Designing a nanobody against a bacterial TusA family sulfurtransferase

The target was a bacterial sulfurtransferase of the TusA family, with this sequence: MATAKPDWSCTHEFDGGEKECGELLLDLRLYFDPLEAGARVCVIANDPGAWIDLPAWCRVTGHRLLDKVHPFYLIEKKSI

The starting nanobody, numbered sequentially rather than by an antibody scheme, was: EVQLVESGGGLVQAGGSLRLSCVASGITISGDTMAWYRQPPGNERDWVATIDDGGGVYADSVKGRFTVSRDNAKNTLYLQMNSLEPEDTATYYCWDLNNEIWGQGTLVTVSS

Predicted complex (target, then binder):
């Protein structure tokens, strides 16, 4: 079943396409590096493993996972 | 040098079992989120299982047959694969999310 994109207030959108998390997270780190604190990114991640791995990535990086409805993930760039 | 090295792959009959090992060097895996992925011949790499300190989570296709675990004293991640089926044929890769590193893979071939 296709899941409709949630009505989130995003400042940015990142489409991970069909990438598996190992490749996706490298691209995502590069994308997040220049963002200002508090930027809200709607991430699209179709890898079934993303349901577990994106929350883990947020814990490792310090970014906040605000909401998730696979394949959509709302991630806020960490503050200082 | 930081690396992950998988081993334990090979040829096995359907219904059989294998245990894969992923030995880390240059990093300590205790506390990391780590995963197994597999790449069937001619296909994209597919998620198999992820482990953190809270336990393992599995793709639907392997639930009940595969178990991910680790031995922190040996700095080694394991994948116990039971009730193997021909569709489990793939190169299996170990991945450390925290350190952003992949192993080189170990080939598992399941024959009928």
């Amino acid at each position: 079943m296709a899941t409709a994109k949630p009505d989130w207030s995003c400042t940015h959108e990142f489409d991970g396409g069909e990438k598996e998390c190992g490749e996706l997270l490298l691209d995502l780190r590069l994308y997040f590096d220049p963002l200002e604190a508090g930027a809200r990114v709607c991430v699209i991640a179709n890898d079934p493993g993303a349901w577990i791995d994106l929350p883990a990535w947020c814990r490792v990086t310090g970014h906040r996972l605000l909401d998730k409805v696979h394949p959509f993930y709302l991630i806020e760039k960490k503050s200082i | 040098e930081v690396q992950l090295v998988e081993s334990g792959g090979g040829l096995v009959q359907a219904g059989g079992s294998l245990r894969l090992s992923c030995v880390a060097s240059g990093i300590t895996i205790s506390g990391d989120t780590m995963a197994w992925y597999r790449q069937p011949p001619g296909n994209e790499r597919d998620w198999v299982a992820t482990i953190d300190d809270g336990g393992g989570v599995y793709a639907d296709s392997v639930k009940g047959r595969f178990t991910v675990s680790r031995d922190n004293a040996k700095n080694t991640l394991y994948l116990q694969m039971n009730s193997l089926e021909p569709e489990d044929t793939a190169t299996y890769y170990c991945w450390d999310l925290n350190n952003e590193i992949w192993g080189q893979g170990t080939l598992v071939t399941v024959s009928s």

All structures and effects on binding described here were computed rather than measured, and they may be mistaken.

The first trial, T33N, came out far behind the starting design in the prediction. The binder's T33, in CDR1, had rested against A56 on a target helix. Asparagine replaced its methyl and hydroxyl with an amide, perhaps a poorer neighbor for alanine, and the complex could no longer be modelled with confidence.

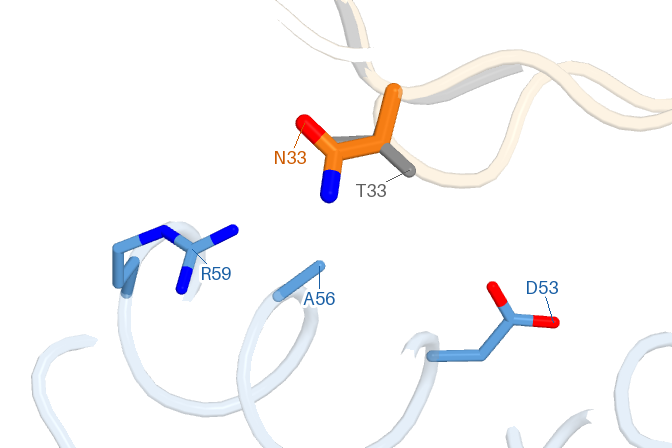
T33N overlaid on the earlier pose near target D53, A56 and R59, with the old side chain gray, the new one orange and target residues blue. Here and below, any dashes link polar atoms that lie close in one sampled model; the discussion ignores those that don't recur across predictions.

Trial 2, L97R, also fell far behind in the prediction. In CDR3, the binder's leucine had nestled among target L25, D53, A56 and W57. Arginine yielded no dependable placement. Although the acidic D53 was nearby, this patch was mostly nonpolar and probably unsuited to a long, charged side chain.

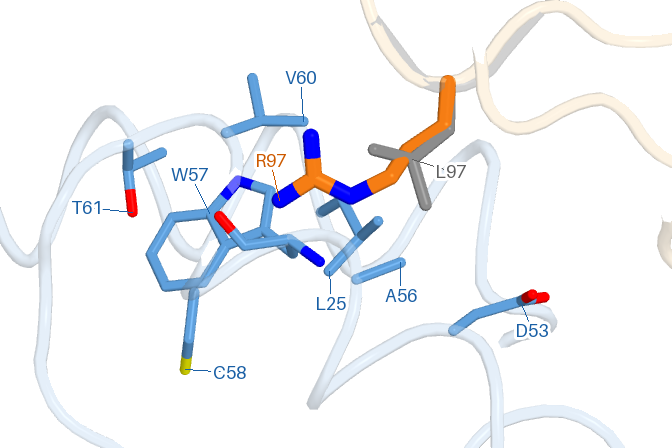
L97R overlaid on the earlier pose, with target residues including L25, D53, A56 and W57.

With L97M in trial 3, the design again landed far behind in the prediction. Methionine kept the nonpolar character that suited target L25 and W57, yet the binder's position became uncertain. That suggested the patch also depended on leucine's branched shape.

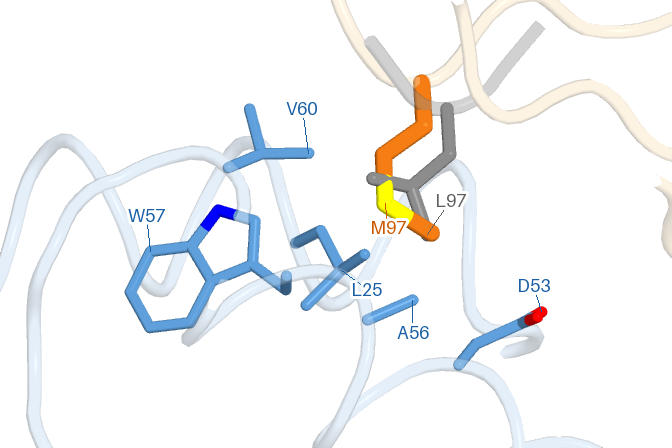
L97M beside target L25, D53, A56, W57 and V60.

Trial 4 made the mutation N98P, and the prediction put it far behind. This CDR3 asparagine had only grazed target V60, so the lost contact hardly explained why no reliable complex emerged. Proline restricts the backbone and may have distorted the loop right beside the binder's L97.

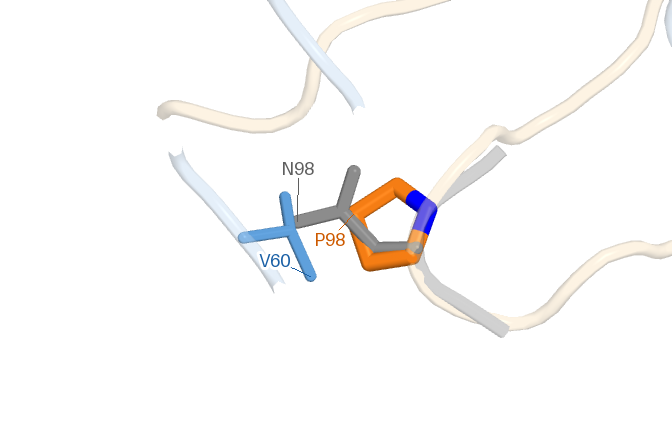
N98P next to target V60.

T33Y, in trial 5, trailed far behind in the prediction. Where the binder's threonine had made a compact contact with target A56, tyrosine brought a long aromatic side chain. It may have been too large for the space, though no trustworthy model was available to show this.

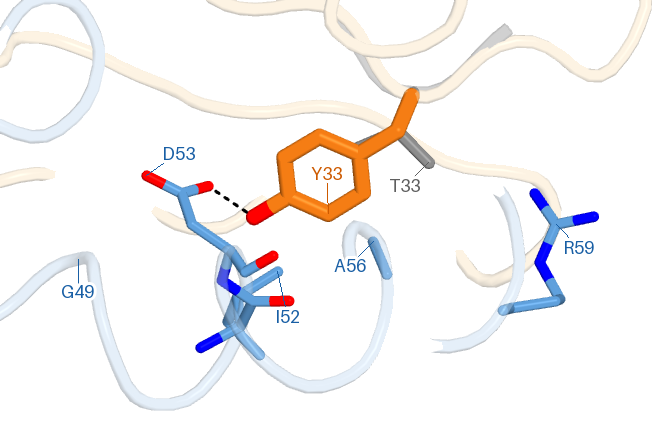
T33Y with target G49, I52, D53, A56 and R59.

In trial 6, W95F came out far behind in the prediction. The binder's CDR3 tryptophan had lain across target C21, G22 and L25, where glycine's lack of a side chain lets a flat ring approach the helix closely. Phenylalanine gave no convincing complex, possibly because its smaller ring covered too little of that surface.

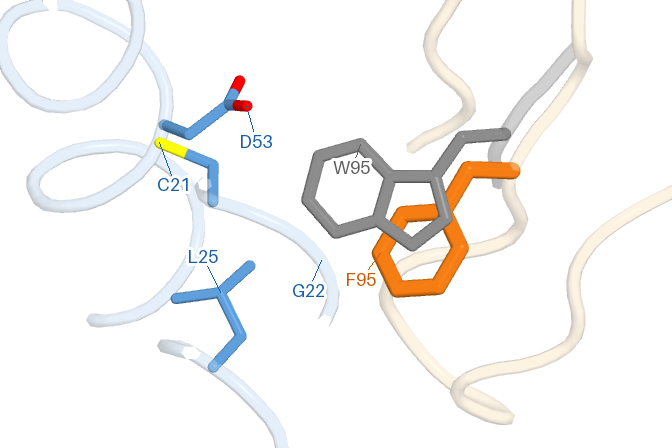
W95F against target C21, G22, L25 and D53.

Trial 7, V57W, came out ahead in the prediction and became the current lead. Position 57 in the binder's CDR2 touched target I52 both before and after, and the larger ring plausibly covered that nonpolar side chain better. The framework contacts shifted too: the binder's Y37 gained a hydrogen bond to the backbone of target C21, while its R45 lost a salt bridge to target E20. The gain therefore could not be assigned to the I52 contact alone.

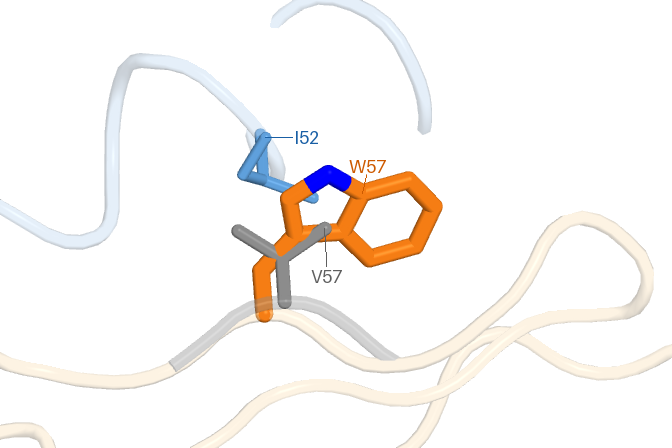
V57W beside target I52.

Trial 8 added T50S to that lead and finished behind it in the prediction. The binder's T50, in CDR2, had leaned on target I52 and hydrogen-bonded to target D53. With serine, the nanobody settled in another arrangement, and the residue bonded instead to the backbone of target V60. Since serine keeps the hydroxyl but lacks the methyl, that methyl may have helped seat the binder against I52.

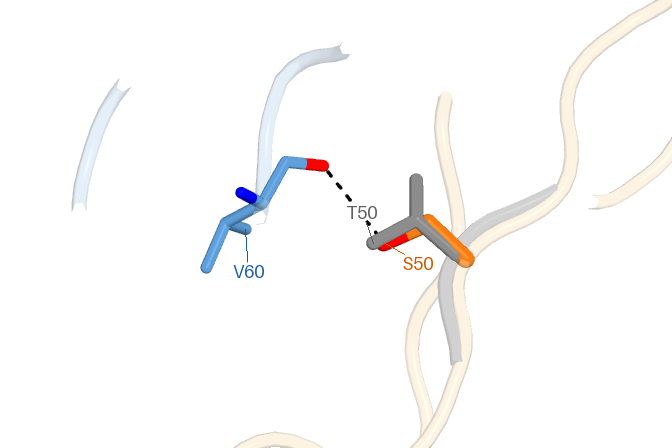
T50S near target V60, with the old binder overlaid on the new pose.

In trial 9, T33H moved ahead in the prediction and became the current lead, with V57W retained. Threonine had reached only target A56, whereas histidine also lay against target I52 and D53 and hydrogen-bonded to D53. Its compact ring offered both a flat face and a hydrogen-bond donor, a plausible match for a carboxylate flanked by nonpolar residues.

Elsewhere, the binder's R45 recovered its salt bridge to target E20, and its W95 came into contact with target D53. In exchange, the binder's Y37 lost its bond to the C21 backbone, its T50 lost its bond to D53, and its L97 drew away from A56. In effect, histidine had taken over from T50 as the hydrogen-bond partner of target D53.

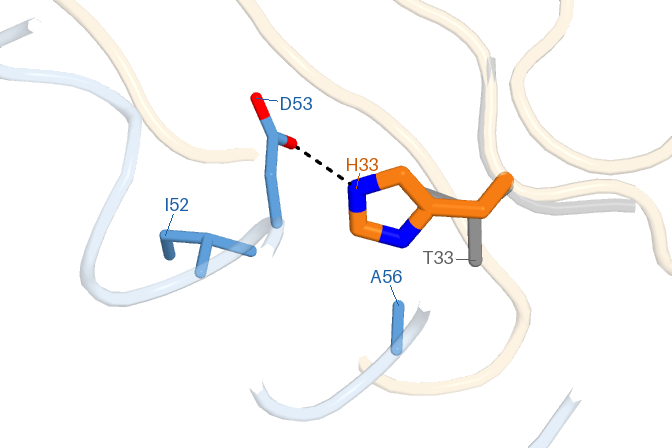
T33H with target I52, D53 and A56.

Trial 10, W95V, dropped far behind the current lead in the prediction. The binder's tryptophan now spanned target C21, G22, L25 and D53, and with valine the binder could not be placed reliably. Like the phenylalanine result, this suggested that the site needed the breadth of tryptophan's double ring.

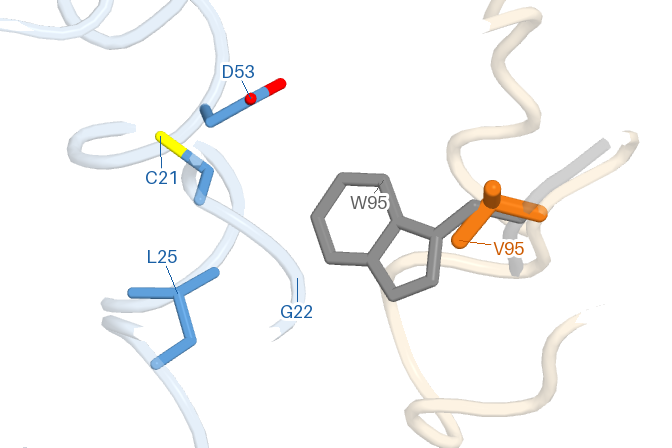
W95V overlaid on the earlier pose, with target C21, G22, L25 and D53.

The prediction left H33Y, in trial 11, far behind. The histidine's fit against target I52, D53 and A56 gave way to an uncertain complex. Tyrosine also has a ring and a donor, but its donor sits farther out, perhaps too far to meet D53 without crowding. It had now fared badly here in both backgrounds.

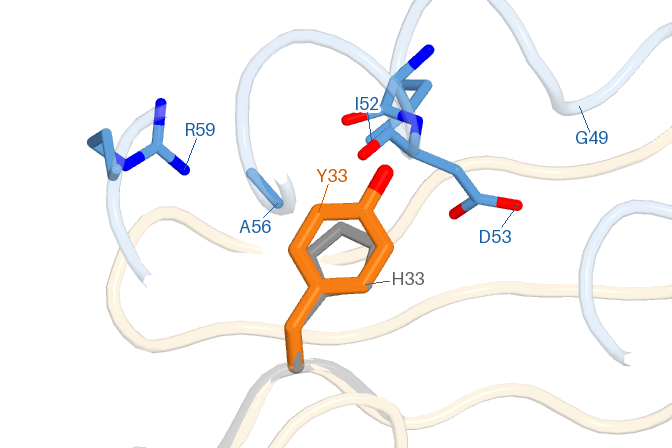
H33Y overlaid on the earlier pose, with target G49, I52, D53, A56 and R59.

T50E, in trial 12, came out far behind in the prediction. The binder's glutamate still touched target I52, as threonine had, but it put a negative charge close to target D53, and repulsion was the likely cost. The binder's H33 no longer nestled against D53, its R45 lost the salt bridge to E20, and its E100 lost contact with target L26. A restored bond from binder Y37 to the C21 backbone did not make up the difference.

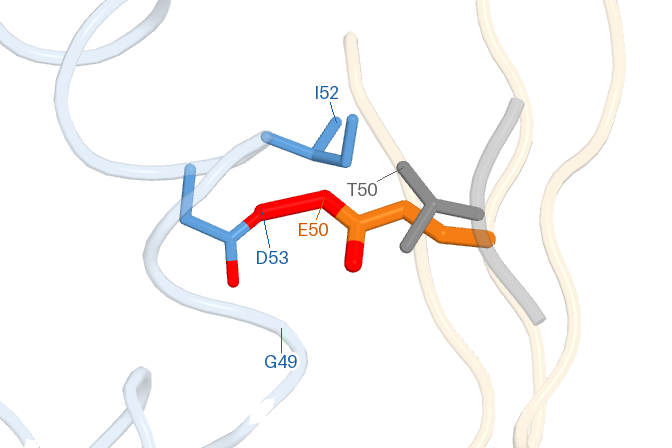
T50E near target G49, I52 and D53.

Trial 13 tested L97I, which ended far behind in the prediction. In the current lead, the binder's leucine sat among target L25, D53, W57 and V60. Isoleucine has the same size but branches closer to the backbone, and no credible complex resulted. Shape again seemed to matter as much as nonpolar character.

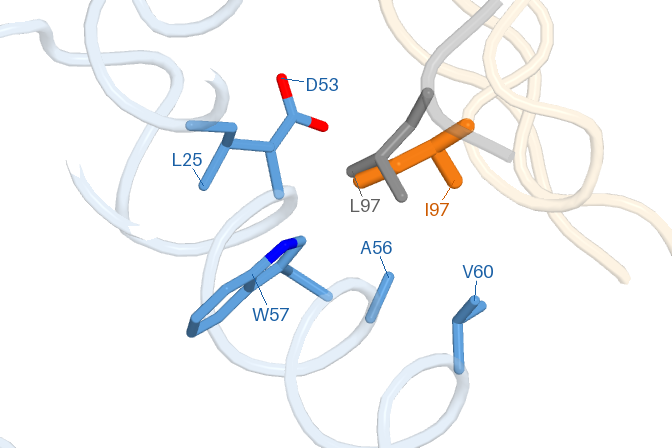
L97I among target L25, D53, A56, W57 and V60.

In trial 14, H33S came out behind in the prediction. The contacts with target I52, D53 and A56 disappeared, and the nanobody took up another position, with the serine hydrogen-bonded to the backbone of target L66. A small hydroxyl apparently could not hold the original arrangement as the ring had.

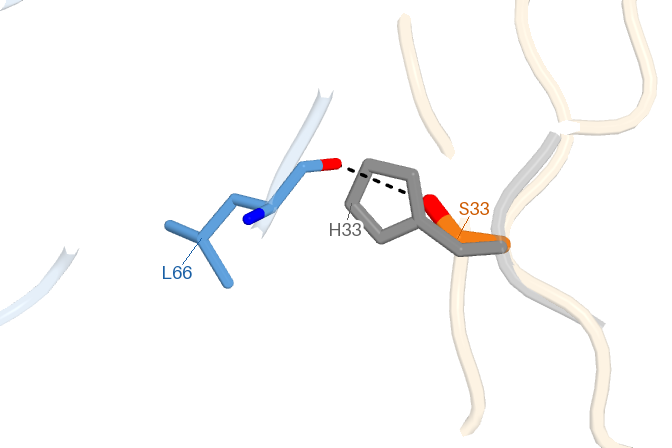
H33S near target L66, with the old binder overlaid on the new pose.

Trial 15 returned to L97M, now on the current lead, and the prediction placed it behind. Like leucine, the binder's methionine touched target L25, W57 and V60, but it traded D53 for A56. The setback was smaller than in trial 3, perhaps because the binder's H33 and W57 now helped hold the complex together. Even so, the flexible chain seemed a poorer fit than leucine.

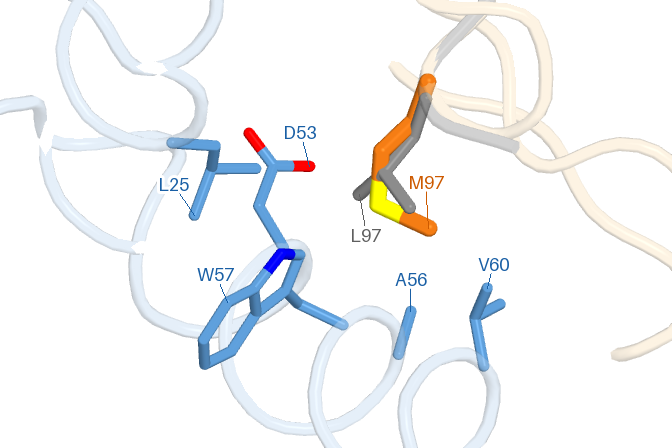
L97M beside target L25, D53, A56, W57 and V60.

H33M, in trial 16, fell far behind in the prediction, and the binder's placement became doubtful. Methionine might have suited target I52 and A56, but it could not replace histidine's hydrogen bond to target D53, and it lacked the rigid ring.

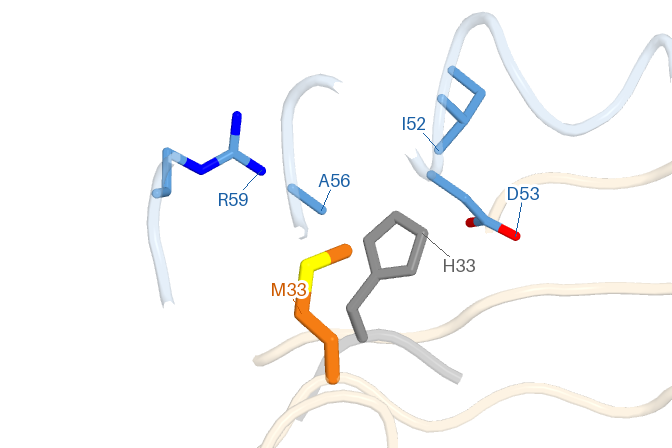
H33M with target I52, D53, A56 and R59.

Trial 17, H33G, came out far behind in the prediction as well. Glycine left no side chain to meet target I52, D53 or A56, and it may also have loosened CDR1. No dependable model of the complex was obtained.

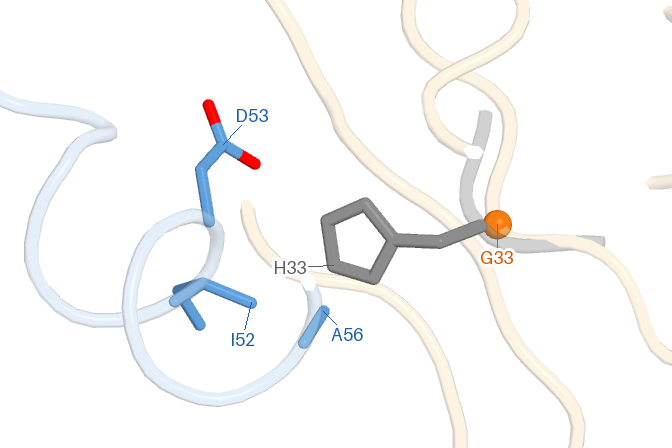
H33G overlaid on the earlier pose, with target I52, D53 and A56.

The best design overall was the one from trial 9, carrying V57W and T33H. It came out far ahead of the starting design in the prediction, and its interface was modelled with confidence. Its sequence was: EVQLVESGGGLVQAGGSLRLSCVASGITISGDHMAWYRQPPGNERDWVATIDDGGGWYADSVKGRFTVSRDNAKNTLYLQMNSLEPEDTATYYCWDLNNEIWGQGTLVTVSS

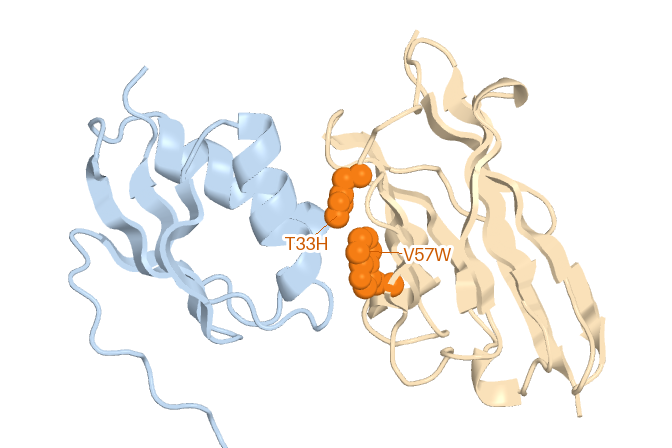
The whole final complex, with the target pale blue, the binder pale orange and the side chains that differ from the start shown as orange spheres.

What the predictions favored against this target was closely fitted nonpolar contact, with polar partners for the charges around it. At binder position 33 they preferred histidine, lying against target I52 and A56 and bonding to D53. Threonine was workable there, but asparagine, tyrosine, serine, methionine and glycine each set the design back. Binder position 57 did better with tryptophan than valine, and in the final model it reached target W51 as well as I52. Position 50 favored threonine, small and uncharged, beside target I52. In CDR3, the predictions favored a broad tryptophan at 95 over target C21, G22 and L25, and leucine specifically at 97 against target L25, W57 and V60.

The rest of the modelled interface was never mutated, so its importance remained untested. The binder's R45, D52 and E100 formed salt bridges with target E20, R59 and R29, respectively. Among the framework aromatics, Y37 hydrogen-bonded to target D47, W47 covered target P48 and G49, and W102 lay against target E20 and G22.

The predictions argued against a negative charge at binder position 50 near target D53, a smaller side chain at 95, a charged or differently shaped one at 97, and proline at 98. Even swaps that looked conservative, such as leucine to isoleucine or tryptophan to phenylalanine, carried a large predicted cost.